The starting design was a nanobody (VHH) with no confidently predicted resting place on its target, a bacterial HIT domain-containing protein. All structures and binding effects described here come from a predictive model, and none was measured in a laboratory.

Target: MSEFELDSRLATDSVLVAEGPLSQVRLMNDERFPWLVLVPRLAGVTEWIELDGEQQDKLRTELNRACKALKGADGVEKINIGALGNIVRQLHFHVIGRHDGDPAWPGPVWGSGPAHRYEAAALDQHVAYWKERLGYPAHT

Starting design: EVQLVESGGGVVQPGGSLRLSCVASRINFSVRIMAWYRQTPGNQRDWLATITPSGYANYADSVKGRFTVSRDNAKNTVYLQMNSLRPEDTALYYCRDIYWGYWGQGTLVTVSS

This is the structural model for those sequences.
């Protein structure tokens, strides 16, 4: 298939929250952090510099919206943004709400210990919460 | 309409123990991440502990080993067990539904000899 396909690790480790103009916005299944991931729906793209100007503008707008959604939540004091890709090569940006009481503070979330998955009902409620805060129009 | 009501505060001697409770109403408590904070006069509220729906807990260094957070989802209640209390633990203690932003009214703990 030449169409976009979400990396299997991202599919396993996150759930869809919303669709932006370029990217899926997903919630990482780790209840320790309010942790969003933006995945451009582009086949074969692994690096930011592979995006053309219009694509970069769309992703920048999506990143800004994710940051505003997270920063607007009361418990979030700082935003961390990162693109790693050493293991999951598909281009994806992490946008993570942080506070001085979270389990990894002041260090990065990566390497801070194993994920603690949400229970199903909790996951659903947190997905709905971030979807509402992101404010994208409903799509089918 | 949402209420978080703390209780269990009081006066205790140094080295003593107290157990605080926070009862939630009109929220879906079992899926919420709950936290405890405290505040001394003239200062910001300080984070003490966070507990996830599944019971994963995290603590501020200042209370680690002395304080234990727990929850009873059937009773819509989060607890803070405070042991080896010190005069500097004197504060107004709050529970919080951390990401939805609700606060309780606070319960006063005084540690004095």
């Amino acid at each position: 298939m030449s169409e976009f396909e979400l990396d299997s690790r991202l599919a396993t480790d996150s759930v869809l929250v919303a669709e932006g103009p370029l990217s899926q916005v997903r919630l990482m299944n780790d209840e320790r952090f309010p942790w969003l991931v933006l995945v451009p729906r582009l086949a074969g793209v692994t690096e930011w510099i592979e995006l053309d100007g219009e694509q970069q503008d769309k992703l920048r707008t999506e990143l800004n919206r994710a940051c505003k959604a997270l920063k607007g939540a009361d418990g979030v004091e700082k935003i961390n943004i990162g693109a790693l890709g050493n293991i999951v090569r598909q281009l994806h940006f992490h946008v993570i709400g942080r506070h001085d009481g979270d389990p990894a503070w002041p260090g990065p979330v990566w390497g801070s210990g194993p994920a603690h998955r949400y229970e199903a009902a909790a996951l659903d409620q947190h997905v709905a919460y971030w979807k509402e805060r992101l404010g994208y129009p409903a799509h089918t | 309409e949402v209420q978080l009501v703390e209780s269990g505060g009081g006066v205790v001697q140094p080295g003593g123990s107290l157990r605080l409770s926070c009862v939630a109403s009109r929220i879906n408590f079992s899926v919420r991440i709950m936290a405890w904070y405290r505040q001394t006069p003239g200062n910001q509220r300080d984070w003490l502990a966070t507990i996830t729906p599944s019971g994963y807990a995290n603590y501020a260094d200042s209370v680690k080993g002395r304080f234990t957070v727990s929850r009873d989802n059937a009773k819509n209640t989060v607890y803070l067990q405070m042991n080896s209390l010190r005069p500097e633990d004197t504060a107004l203690y709050y529970c919080r539904d951390i990401y939805w932003g609700y606060w309780g009214q606070g319960t006063l703990v005084t540690v004095s000899s």

Residues are numbered sequentially along each chain. Each design was compared with the best so far, called the parent sequence.

## Design 1: S54P and R96Y

The predicted effect of S54P in CDR2 and R96Y in CDR3 was negative. The swaps stiffened one loop and removed a charge from the other, but neither version had a reliable pose, so contacts could not explain the decline.

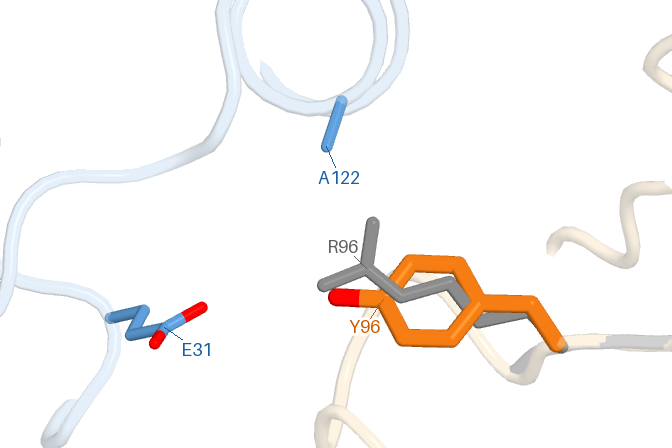
R96Y near target Glu31 and Ala122, with the old binder laid onto the new pose, the old side chain gray, the new one orange and target residues blue. Here and below, any dashes link polar atoms that lie close in one sampled model; the text counts only contacts that most of the models share.

## Design 2: V31F and S54I

Pairing V31F in CDR1 with S54I in CDR2 had a negative predicted effect. Both added hydrophobic bulk, yet the nanobody's placement remained uncertain, leaving no contacts to interpret.

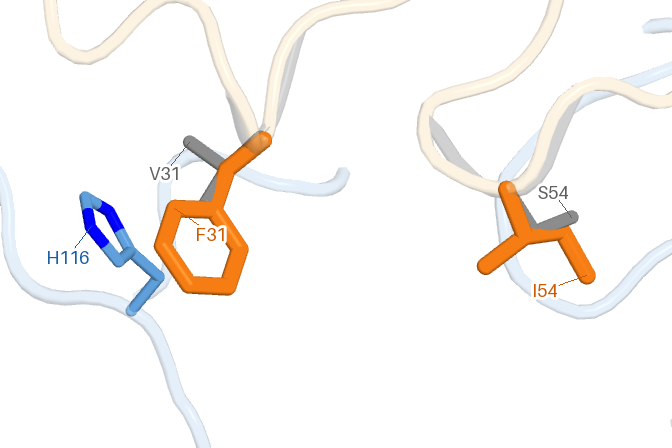
V31F and S54I with target His116, the old binder laid onto the new pose.

## Design 3: I33T and I98F

With I33T in CDR1 and I98F in CDR3, the predicted effect was strongly positive. A confident pose emerged, in which the binder's Phe98 lay against target Gly75 and His99, while Thr33 made no consistent contact. A flat ring plausibly suits the exposed backbone of a glycine and the ring of a histidine, though neither swap was tested alone. This design became the parent sequence.

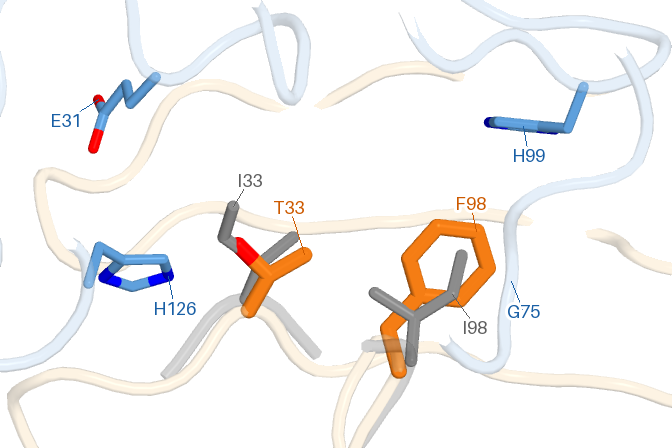
I98F and I33T with target Glu31, Gly75, His99 and His126.

## Design 4: Y56R and Y99D

Y56R in CDR2 and Y99D in CDR3 produced a large negative predicted effect. The binder's Tyr56 had rested against target Arg32, Pro103 and His116. Its Tyr99 had packed against target Pro34 and Val76, with backbone hydrogen bonds to Asp74 and Tyr129. After the swaps, no reliable pose remained. Repulsion may have contributed, since the new arginine would have faced target Arg32 and the new aspartate target Asp74.

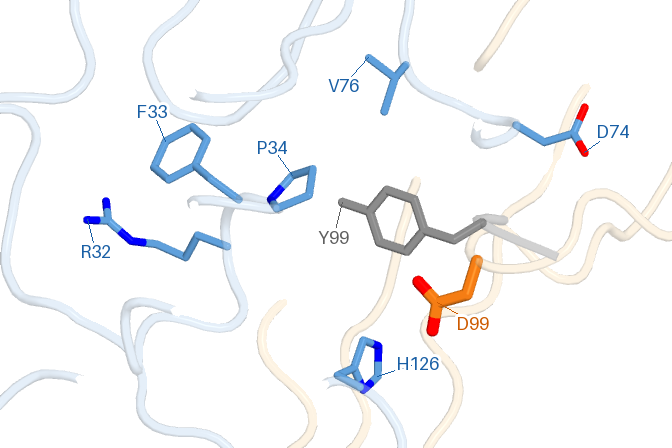
Y99D laid onto the earlier pose, with target Arg32, Pro34, Asp74 and Val76.

## Design 5: T52N and N58Q

For T52N and N58Q, both in CDR2, the predicted effect was strongly negative. The binder's Thr52 had hydrogen-bonded to target Glu31, while Asn58 had bonded to the backbone of target Gly101 and touched Pro103. Although both replacements were polar, the pose became uncertain, suggesting that at least one of these bonds depended on exact reach and geometry.

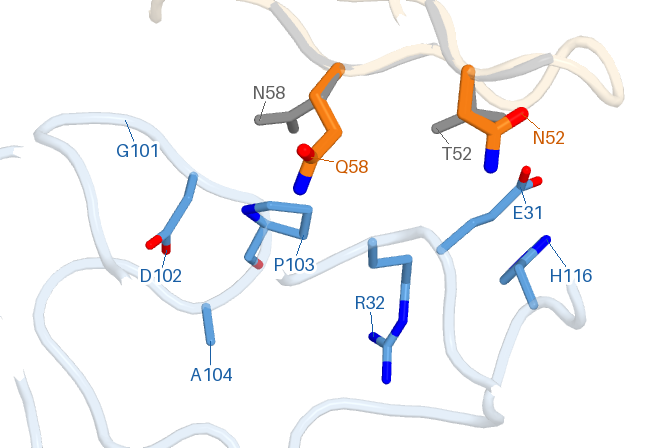
N58Q and T52N laid onto the earlier pose, with target Glu31, Gly101 and Pro103.

## Design 6: R96K and W100F

Two CDR3 swaps, R96K and W100F, had a positive predicted effect. Lysine preserved the arginine's salt bridge to target Asp74, with less packing. Phenylalanine stayed against target Tyr129 but gave up the tryptophan's contact with His126. These lost contacts did not explain the gain, and both swaps entered the parent sequence.

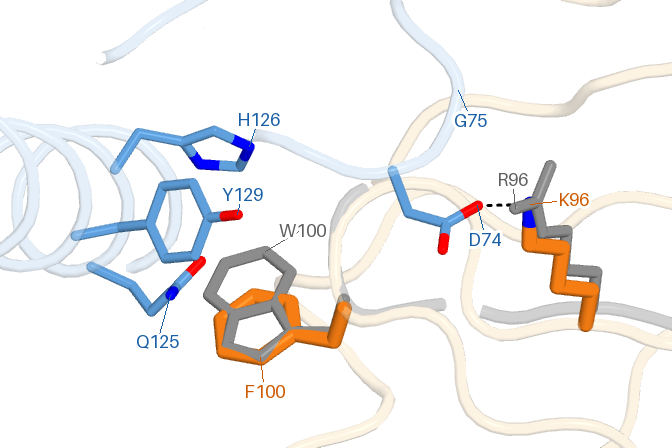
W100F and R96K with target Asp74, His126 and Tyr129.

## Design 7: P53S and Y99L

The predicted effect was positive for P53S in CDR2 combined with Y99L in CDR3. The binder's Pro53 had packed against target Ala122, whereas serine only grazed Glu31, Glu119 and Ala122. The binder's Leu99 kept the backbone hydrogen bonds to target Asp74 and Tyr129, but packed against Tyr129 instead of Pro34 and Val76. Its branched, nonpolar side chain may have fitted well beside that ring. Both swaps were carried forward.

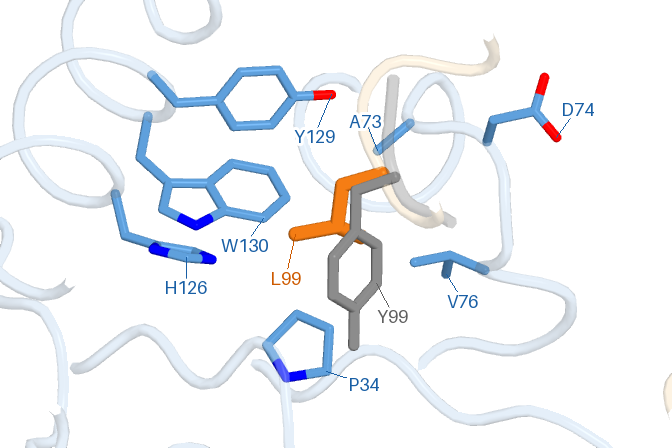
Y99L with target Pro34, Asp74, Val76 and Tyr129.

## Design 8: F98I and L99Y

Restoring two original CDR3 residues through F98I and L99Y had a strongly negative predicted effect. The binder's Ile98 merely brushed target Asp74 and Gly75, losing the ring's packing against Gly75 and His99. Its Tyr99 returned to target Pro34 and kept the bond to Tyr129, but lacked the one to Asp74. Elsewhere, binder Phe100 gained contact with target His126, and binder Ser54 left target Glu119. Tyrosine had made the Asp74 bond alongside Phe98, so losing that neighbor may have unsettled the loop.

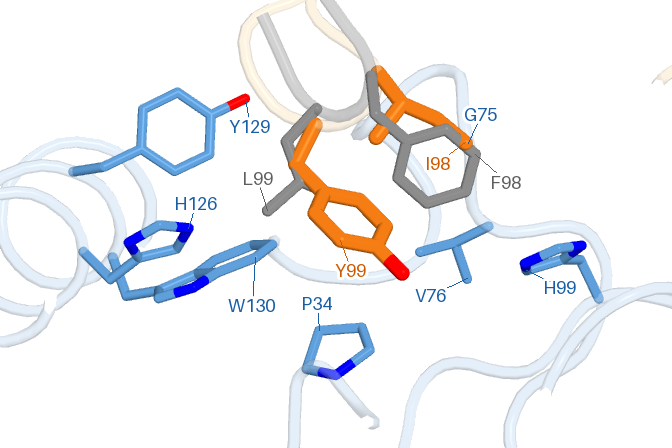
L99Y and F98I with target Pro34, Gly75, His99 and Tyr129.

## Design 9: F98I and F100Y

F98I together with F100Y gave a negative predicted effect. The binder's Ile98 only skimmed target Asp74, and Tyr100 retained the phenylalanine's contact with target Tyr129 but not Gln125. Binder Leu99 reached target His126 but lost its backbone bond to Asp74. That bond had now vanished in both designs containing F98I, suggesting that the ring helped hold CDR3 in place.

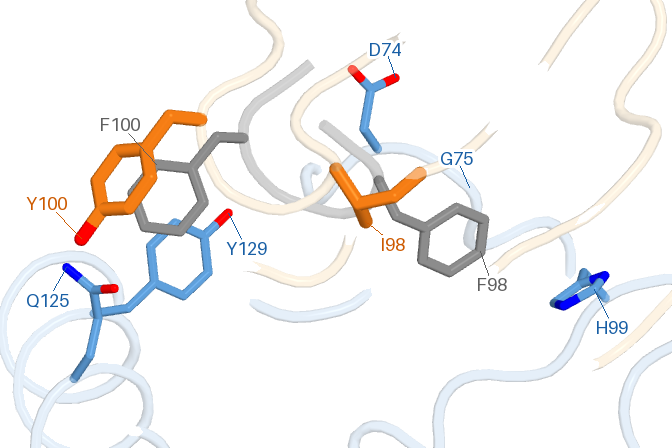
F100Y and F98I with target Asp74, Gly75, His99, Gln125 and Tyr129.

## Design 10: S53T and Y56W

Enlarging two CDR2 residues with S53T and Y56W had a large negative predicted effect. The binder's Thr53 pressed against target Ala122, which serine had only grazed. Trp56 kept the tyrosine's contacts with target Arg32, Pro103 and His116, and added a hydrogen bond to His116. The contacts did not account for the decline, a reminder that extra interactions need not mean a better fit.

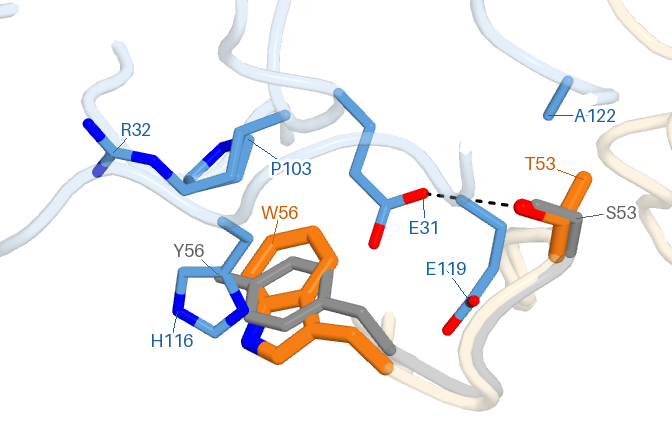
Y56W and S53T with target Arg32, Pro103, His116 and Ala122.

## Design 11: Y59M and F100L

Y59M in CDR2 and F100L in CDR3 yielded a positive predicted effect. The binder's Tyr59 had brushed target Gly101, while methionine made no lasting contact. Leu100 only grazed target Asp74 and Tyr129, where phenylalanine had packed against Gln125 and Tyr129.

The gains lay next door: binder Phe98 formed a backbone-to-backbone hydrogen bond with target Gly75, and Leu99 added packing against target Ala73 and Trp130. In exchange, Leu99 lost its bond to target Tyr129, and binder Lys96 lost packing against Asp74 while keeping the salt bridge. The smaller residue at position 100 may have let CDR3 settle better, although Y59M could also have contributed. This became the parent sequence.

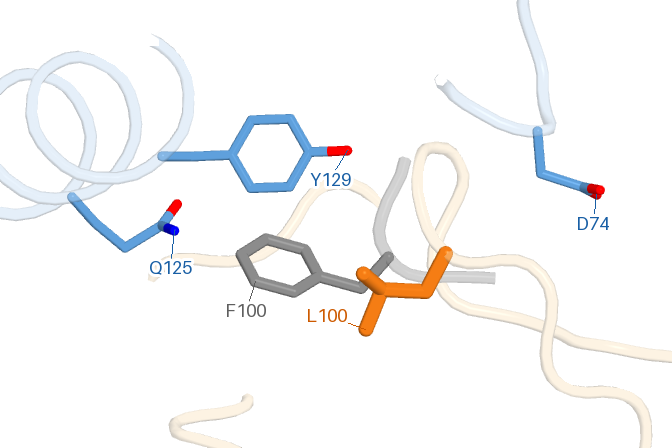
F100L with target Asp74, Gln125 and Tyr129.

## Design 12: N58L and K96F

The predicted effect of N58L in CDR2 with K96F in CDR3 was strongly negative, and the pose became unreliable. Leucine could not reproduce the asparagine's hydrogen bond to the backbone of target Gly101, nor phenylalanine the lysine's salt bridge to target Asp74. Either loss might have been responsible.

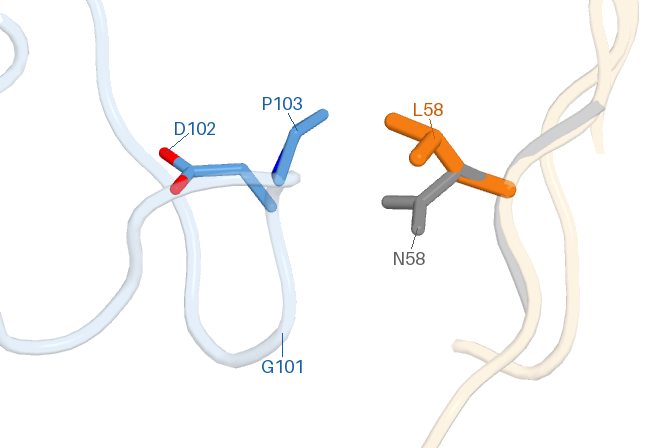
N58L laid onto the earlier pose, with target Gly101, Asp102 and Pro103.

## Design 13: Y56S and L100R

Combining Y56S in CDR2 with L100R in CDR3 had a negative predicted effect. The binder's Ser56 made no stable contact, where tyrosine had lain against target Arg32 and His116. The nanobody adopted another pose, with Arg100 against target Pro34, Gly75 and His99 and hydrogen-bonded to the backbones of Asp74 and Gly75. These new contacts apparently did not compensate for the arrangement they replaced.

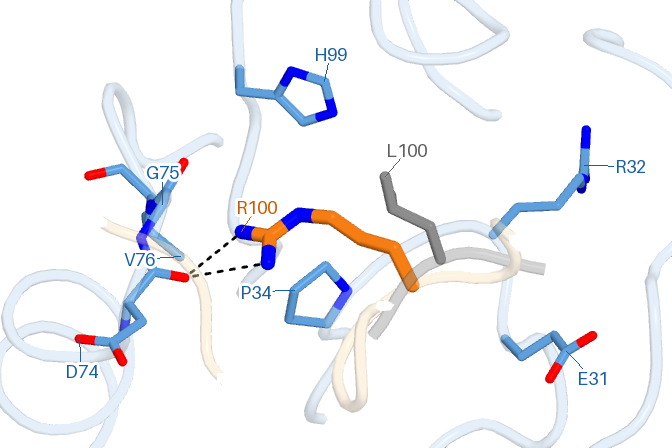
L100R with target Pro34, Asp74, Gly75 and His99, the old binder laid onto the new pose.

## Design 14: S53Y and L100F

S53Y in CDR2 and L100F in CDR3 were strongly negative in predicted effect. The nanobody shifted, bringing Tyr53 against target Asp74, away from the serine's place near Glu31, Glu119 and Ala122. Binder Phe100 lay against target Pro34, Gly75, Val76 and Gly97 through His99, where leucine had only grazed Asp74 and Tyr129. Phe100 had fitted the earlier pose before, so crowding by Tyr53 seemed the likelier cause.

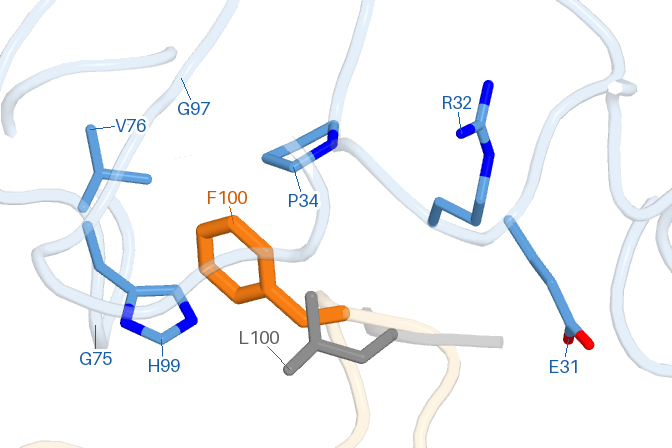
L100F with target Pro34, Gly75, Val76, Gly97 and His99, the old binder laid onto the new pose.

## Design 15: T33N and N58I

A large negative predicted effect followed T33N in CDR1 and N58I in CDR2, and no dependable pose remained. The binder's Thr33 had only brushed target His126, whereas Asn58 had bonded to target Gly101 and packed against Pro103. Glutamine, leucine and isoleucine at position 58 had each now accompanied a lost pose. This pointed to a need for asparagine's short amide, though a second swap was always present.

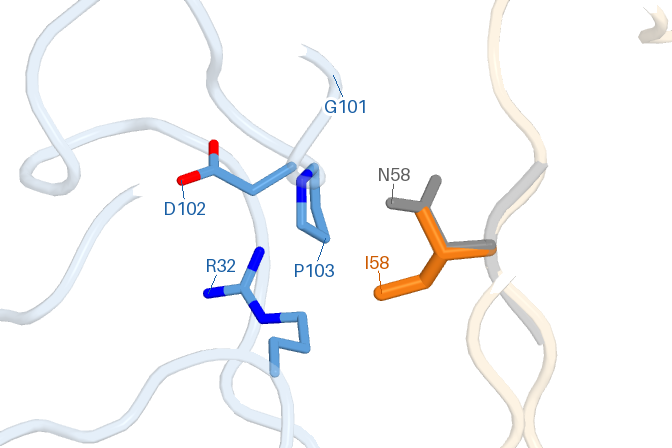
N58I laid onto the earlier pose, with target Arg32, Gly101, Asp102 and Pro103.

## What the target wants from a binder

Design 11 was the best overall, with a confident interface and predicted binding far better than the start. It carried I33T, P53S, Y59M, R96K, I98F, Y99L and W100L.

Final design: EVQLVESGGGVVQPGGSLRLSCVASRINFSVRTMAWYRQTPGNQRDWLATITSSGYANMADSVKGRFTVSRDNAKNTVYLQMNSLRPEDTALYYCKDFLLGYWGQGTLVTVSS

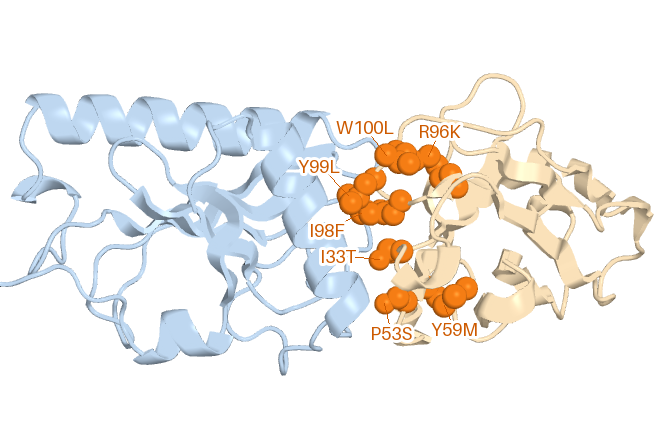
The final complex, with the target pale blue, the binder pale orange and side chains that differ from the start as orange spheres.

In CDR3, the predictions favored a positive charge at position 96 for target Asp74, an aromatic ring at 98 against target Gly75 and His99, and leucine at 99 against target Ala73, Tyr129 and Trp130. The backbones of binder residues 98 and 99 also bonded to the target's Asp74–Gly75 loop, with a modest, nonpolar side chain preferred at 100.

In CDR2, they favored short polar residues: Thr52 and Ser54 bonding to target Glu31, Asn58 bonding to the backbone of target Gly101, and a small serine at 53. Tyrosine at 56 suited target Arg32 and His116. The binder's Val31 and Arg32 completed the interface along the target helix around Gln125, and framework Trp47 lay against target His99 and Gly101.

With the caution that swaps always came in pairs, the predictions argued against replacing the binder's Asn58 or Tyr56, removing the ring at 98 or the charge at 96, adding bulk at 53, or placing an acid at 99.